# A helical minibinder against a Nitrososphaera protein

The surface that this 88-residue minibinder covers on its target, a Nitrosopumilus output domain-containing protein from Nitrososphaera, is formed mainly by two helical stretches. Leucine, isoleucine and alanine side chains make a hydrophobic patch there, with charged residues nearby.

Target sequence: MNPREVLLKCTQDALLALGEPTMQSLVWHLNNAGVQMVPENFDIRRFYAALKDMMGGGADIIMDIVAHTMAFELQLDVTLDPRAPALEKVLKVLEVAQKVAR

Starting binder sequence: SMETELKEARERFQRILAEAKKLIFSPEQRKKFRILVNIAKFLLNYMKNKIAEGGPEAIQQAKDLLVLLTAVFNNLESLAAEVKREMQ

Here is the predicted structure of the unmutated complex.
Amino acid sequence: MNPREVLLKCTQDALLALGEPTMQSLVWHLNNAGVQMVPENFDIRRFYAALKDMMGGGADIIMDIVAHTMAFELQLDVTLDPRAPALEKVLKVLEVAQKVAR
Amino acid sequence: SMETELKEARERFQRILAEAKKLIFSPEQRKKFRILVNIAKFLLNYMKNKIAEGGPEAIQQAKDLLVLLTAVFNNLESLAAEVKREMQ
Repeated sequence: MNPREVLLKCTQDALLALGEPTMQSLVWHLNNAGVQMVPENFDIRRFYAALKDMMGGGADIIMDIVAHTMAFELQLDVTLDPRAPALEKVLKVLEVAQKVAR
Repeated sequence: SMETELKEARERFQRILAEAKKLIFSPEQRKKFRILVNIAKFLLNYMKNKIAEGGPEAIQQAKDLLVLLTAVFNNLESLAAEVKREMQ
């Protein structure tokens, strides 16, 4: 599975951890906001913006879960500043994953 | 207090883990359980750090973390109950 596919999977897992009915509702609203939860079209920046509009501060916690789980699942050697913006942490993990996959 | 909430959350998590040792998971159920456990561990540590940081903003963040952690615990317990029913 390439890094962008892992990113999407980790994002879906983070939403699913809230419970399947909640995850399905969020995905439906995200699709209506133009955020497609498919590998070829998934844009983490647009996902975060839309989720932030829907959940407020909860979106930052979801992003922190995504960064943590992706680094864990790929066993990446990455150090994340816990005070950094959550989106930046996810982007850093993705960058490292992409370098390792090359 | 949020320290009390963290203690109770840790105790609930330990009970979930203890009960899970008695269960026989399918490969797919074990994968789902492992993912949820890892998320729960992350949220517990995050909550601990916010409580230790202190102040009204960090304490509110700890409360928000507890809401999410509770949802994860419900999901873990539901999975364990599903597995238990399958074992008869």

At the outset, binder helix 2 lies across target D13, A17, D64, I65, H68 and F72, while helix 3 meets target L16, L18 and I61. Each candidate makes one swap in the incumbent, the best design so far, and is compared with it. Structures and binding outcomes alike are in silico predictions, reflecting a model's view of the interface rather than measurement.

## The margins of the patch

The binder swap V72Y is predicted to be damaging. The valine, on helix 3, only grazes target A17, and with tyrosine the complex cannot be modelled reliably. There may be too little room here for an aromatic ring.

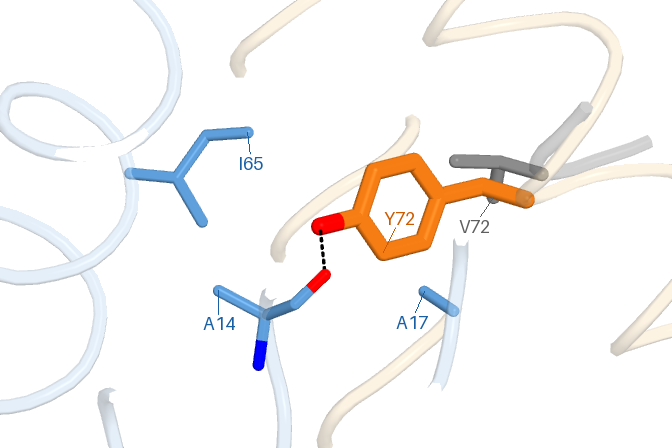
V72Y beside target A14, A17 and I65, with the old side chain in gray, the new one in orange and target residues in blue. Each close-up shows one of several predicted models, with close polar atoms joined by dashes; some don't hold up in repeat predictions, and the text doesn't count them.

On binder helix 2, N38L is predicted to be harmful. The asparagine rests against target F72, which might seem a natural partner for leucine. The candidate yields no dependable bound structure, however, so contacts cannot explain the loss.

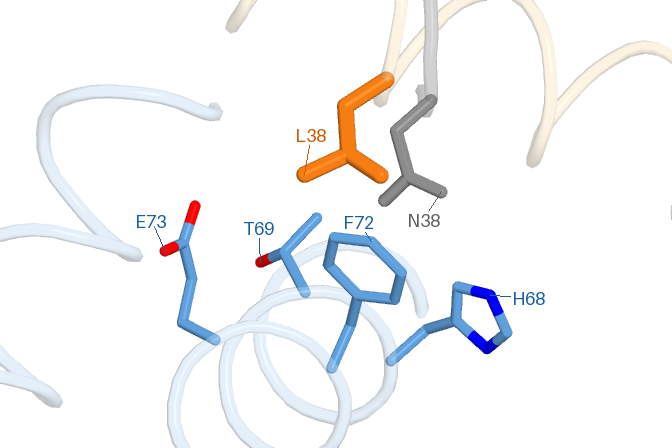
N38L with target H68, T69, F72 and E73.

A deleterious effect is predicted for R34H, one turn earlier on the same helix. The arginine has no persistent partner on the target, and the placement of the histidine variant is uncertain. The cause remains unclear, although histidine is generally the poorer helix former.

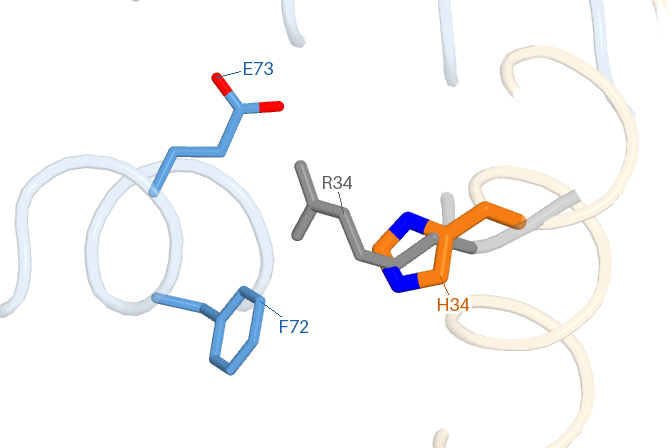
R34H shown with target F72 and E73.

N75W, on binder helix 3, is predicted to be severely damaging. The asparagine forms a hydrogen bond to the backbone of target L16, and no trustworthy arrangement emerges with tryptophan. A bulky indole probably cannot reproduce that close polar contact.

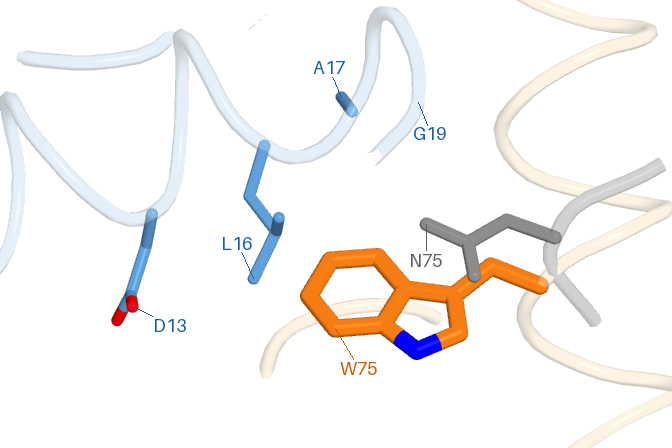
N75W near target D13, L16, A17 and G19.

## Along the target helix bearing I61 and I65

F42L is predicted to be harmful. Binder F42, on helix 2, lies against target D64, I65 and H68, whereas the leucine variant cannot be placed with confidence. Leucine is also hydrophobic, which suggests that the size or flatness of the ring matters.

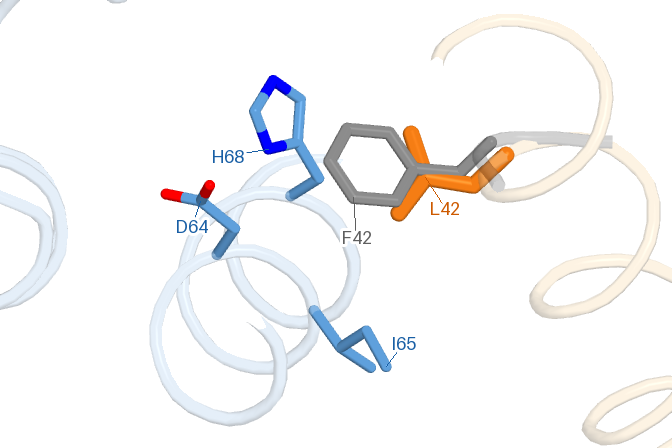
F42L with target D64, I65 and H68.

At the same position, F42Y is predicted to be strongly deleterious, and its bound geometry is likewise unresolved. Tyrosine adds only a hydroxyl, so the site formed by target D64, I65 and H68 may lack either the space or a suitably placed partner for it.

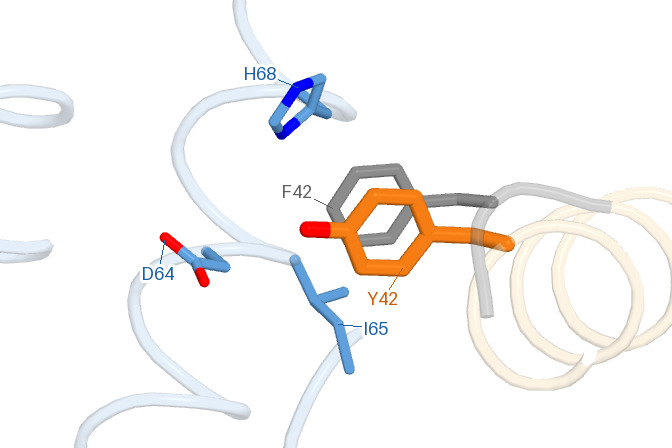
F42Y beside target D64, I65 and H68.

L65A, on binder helix 3, is predicted to be highly advantageous. The leucine presses against target I61, which the alanine merely brushes. Meanwhile binder Y46 gives up its hydrogen bond and packing with target D64 and settles against target I61. Removing bulk plausibly lets the helices seat better around this isoleucine. The candidate becomes the incumbent, and L65A is carried forward.

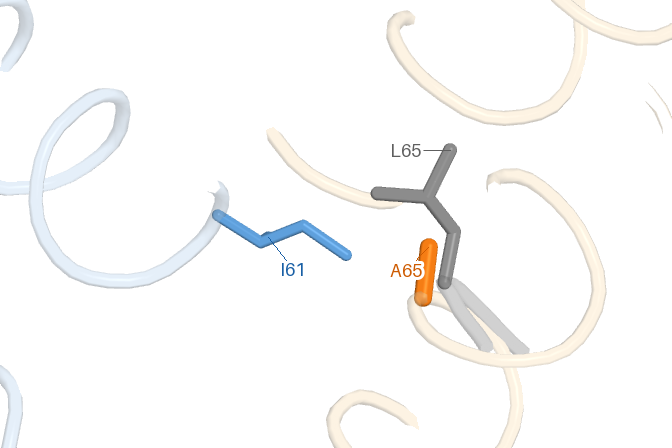
L65A next to target I61.

In this background, L43Y is predicted to be very harmful. Binder L43, on helix 2, contacts target I65, and the tyrosine reaches both I65 and I61 of the target. The wider contact may come at the cost of crowding the interface or burying a hydroxyl among aliphatic side chains.

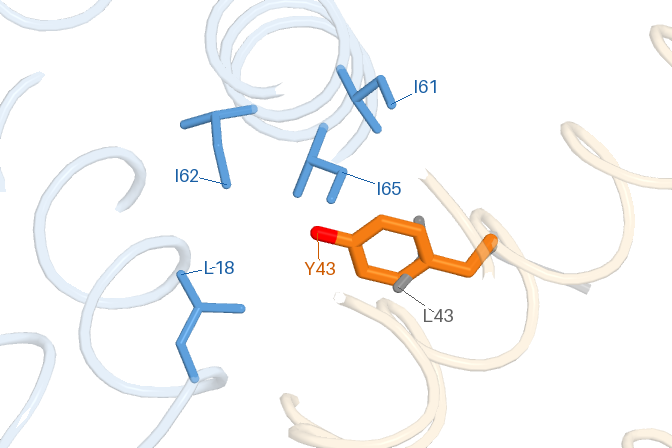
L43Y with target L18, I61, I62 and I65.

## Helix 2 and the target's charged residues

The binder swap K31R is predicted to be neutral. In the incumbent the lysine makes no lasting contact with the target, while the arginine comes near the similarly charged target K9. The swap conserves the positive charge, and any added repulsion appears unimportant. It is not retained.

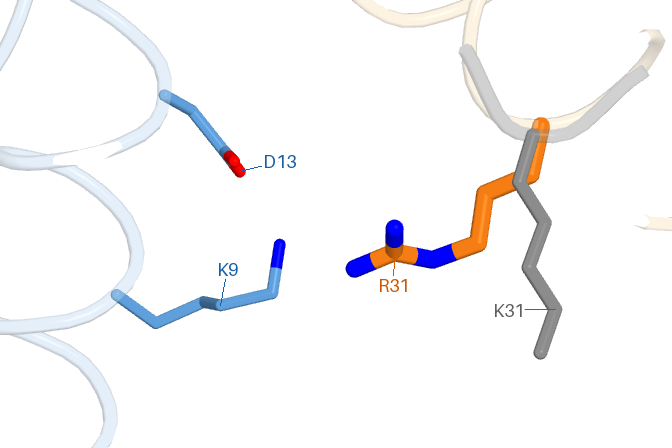
K31R shown with target K9 and D13.

F42S is predicted to be severely deleterious. The packing of the binder's phenyl ring against target D64, I65 and H68 disappears, and serine establishes nothing stable in its place. It is presumably too short and polar to cover this surface.

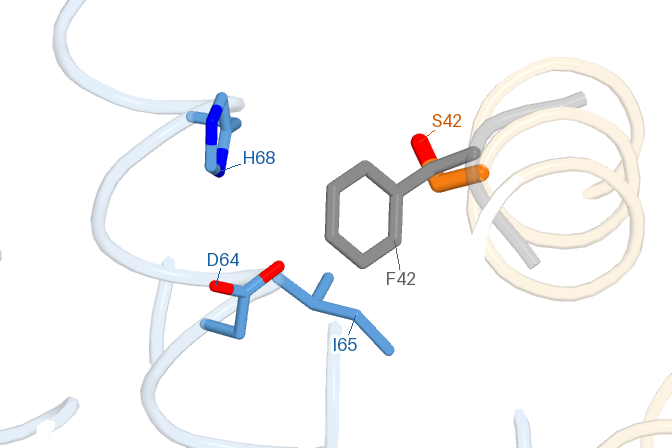
F42S with target D64, I65 and H68.

For F42N, the prediction is again strongly damaging. The asparagine only skims target I65, H68 and T69, although binder Y46 regains its packing against target D64. A small amide seems unable to replace the broad nonpolar face of phenylalanine, in keeping with the losses for leucine, tyrosine and serine.

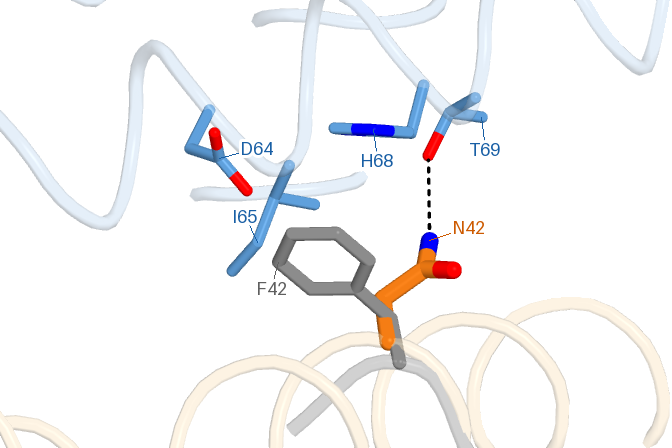
F42N near target D64, I65, H68 and T69.

One turn further along the binder, Y46D is predicted to be highly harmful. The tyrosine's contact with target I61 is lost, and a carboxylate now sits close to the negatively charged target D64. Lost packing and repulsion probably both contribute. New contacts of binder N38 with target F72, and of binder L68 with target I62, do not compensate.

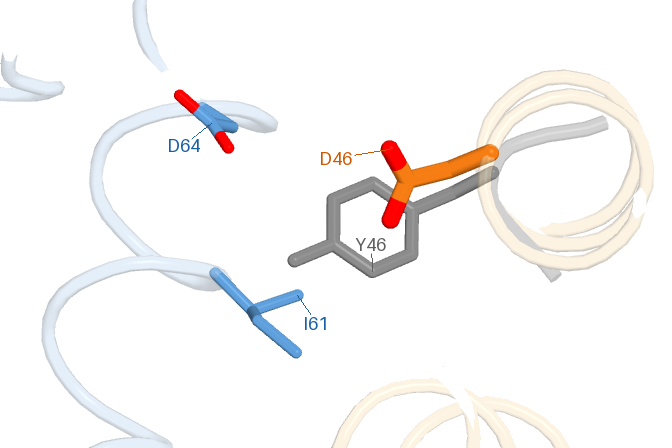
Y46D beside target I61 and D64.

## Around target L16 and A17

N75M is predicted to be deleterious. In the incumbent, binder N75 hydrogen-bonds to the backbone of both L16 and A17 of the target. Methionine instead leans on target A17 and the loop residue G19, and binder I39 loses its contact with target A17. Backbone groups near the end of a helix often need polar partners, a role that an amide is likely to fill better than a thioether.

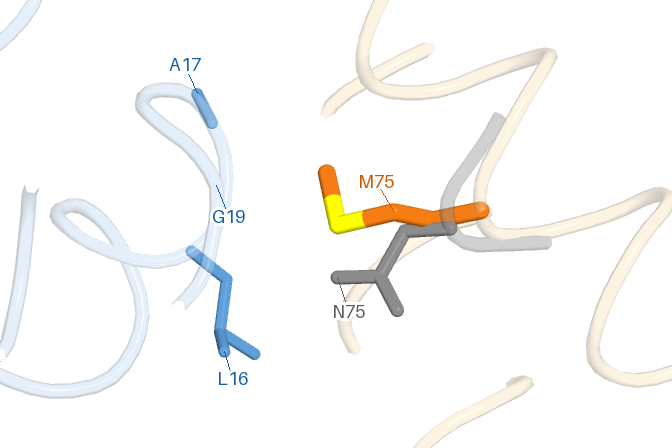
N75M with target L16, A17 and G19.

On binder helix 2, L36W is predicted to be very damaging. The leucine sits against target A17, whereas the tryptophan lies on target L16. Binder N38 also picks up target F72, and binder L68 picks up target I62. These distant changes suggest that the large ring shifts the binder into a poorer fit.

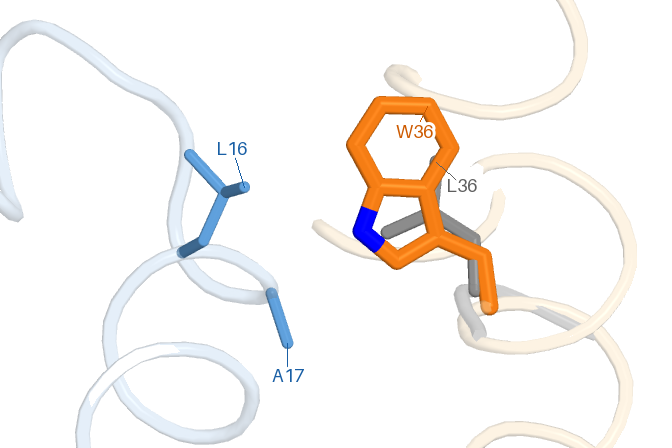
L36W next to target L16 and A17.

A strongly harmful effect is predicted for N75F. The binder exchanges its hydrogen bonds to the backbone of target L16 and A17 for packing against that leucine, and binder N38 gains contact with target F72. As with tryptophan and methionine, a larger, mostly nonpolar group appears to be a poor substitute for the amide.

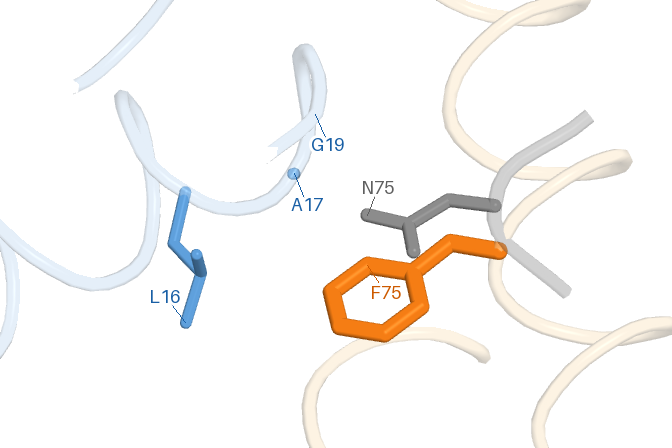
N75F near target L16, A17 and G19.

L36A is predicted to be beneficial. The alanine preserves the leucine's contact with target A17, while on helix 3 binder D64 now meets target G57, and binder L68 extends its contacts to target G58 and I62. Given the opposite result with tryptophan, a small side chain here may allow the binder to approach more closely. The swap is kept.

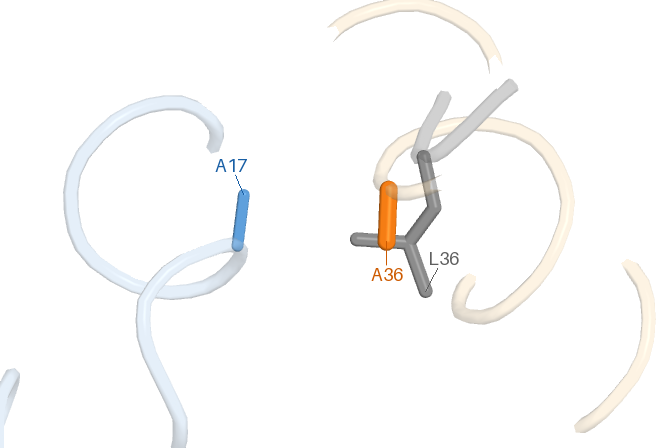
L36A beside target A17.

## The interface as a whole

The best design in the series is L36A/L65A. It is predicted to bind far better than the starting design, and its interface is modelled with confidence.

Final binder sequence: SMETELKEARERFQRILAEAKKLIFSPEQRKKFRIAVNIAKFLLNYMKNKIAEGGPEAIQQAKDALVLLTAVFNNLESLAAEVKREMQ

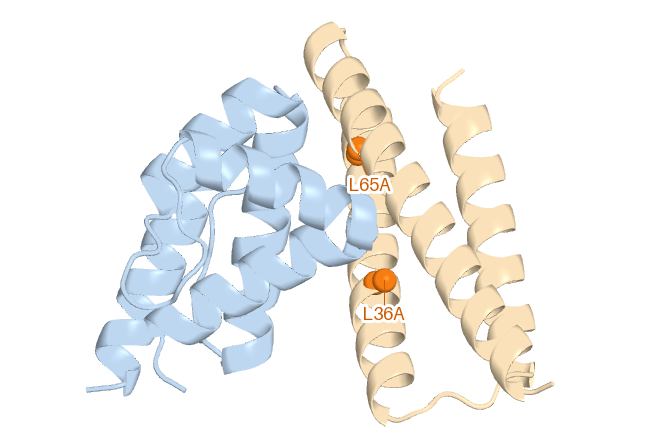
The final complex, with the target in pale blue, the binder in pale orange and the side chains changed by L36A/L65A as orange spheres.

The predictions favor a closely fitting hydrophobic face with a polar anchor. On binder helix 2, they prefer phenylalanine at position 42, against target D64, I65 and H68, to every alternative tried. Leucine at 43 against target I65 and tyrosine at 46 against target I61 are also favored, though each was compared with only one replacement. On helix 3, asparagine at 75 supplies the anchor to the backbone of target L16 and A17, and a compact valine at 72 rests on target A17. Alanine is preferred to leucine at binder positions 36 and 65.

Binder I35, I39, L68 and A71 complete the nonpolar face, but none was varied, so their best side chains are unknown. The predictions argue against aromatic bulk at binder positions 36, 43, 72 and 75, against giving up the amide at 75, and against a negative charge at 46, near target D64. They also favor keeping binder R34 and N38 over histidine and leucine respectively, for reasons the contacts do not reveal.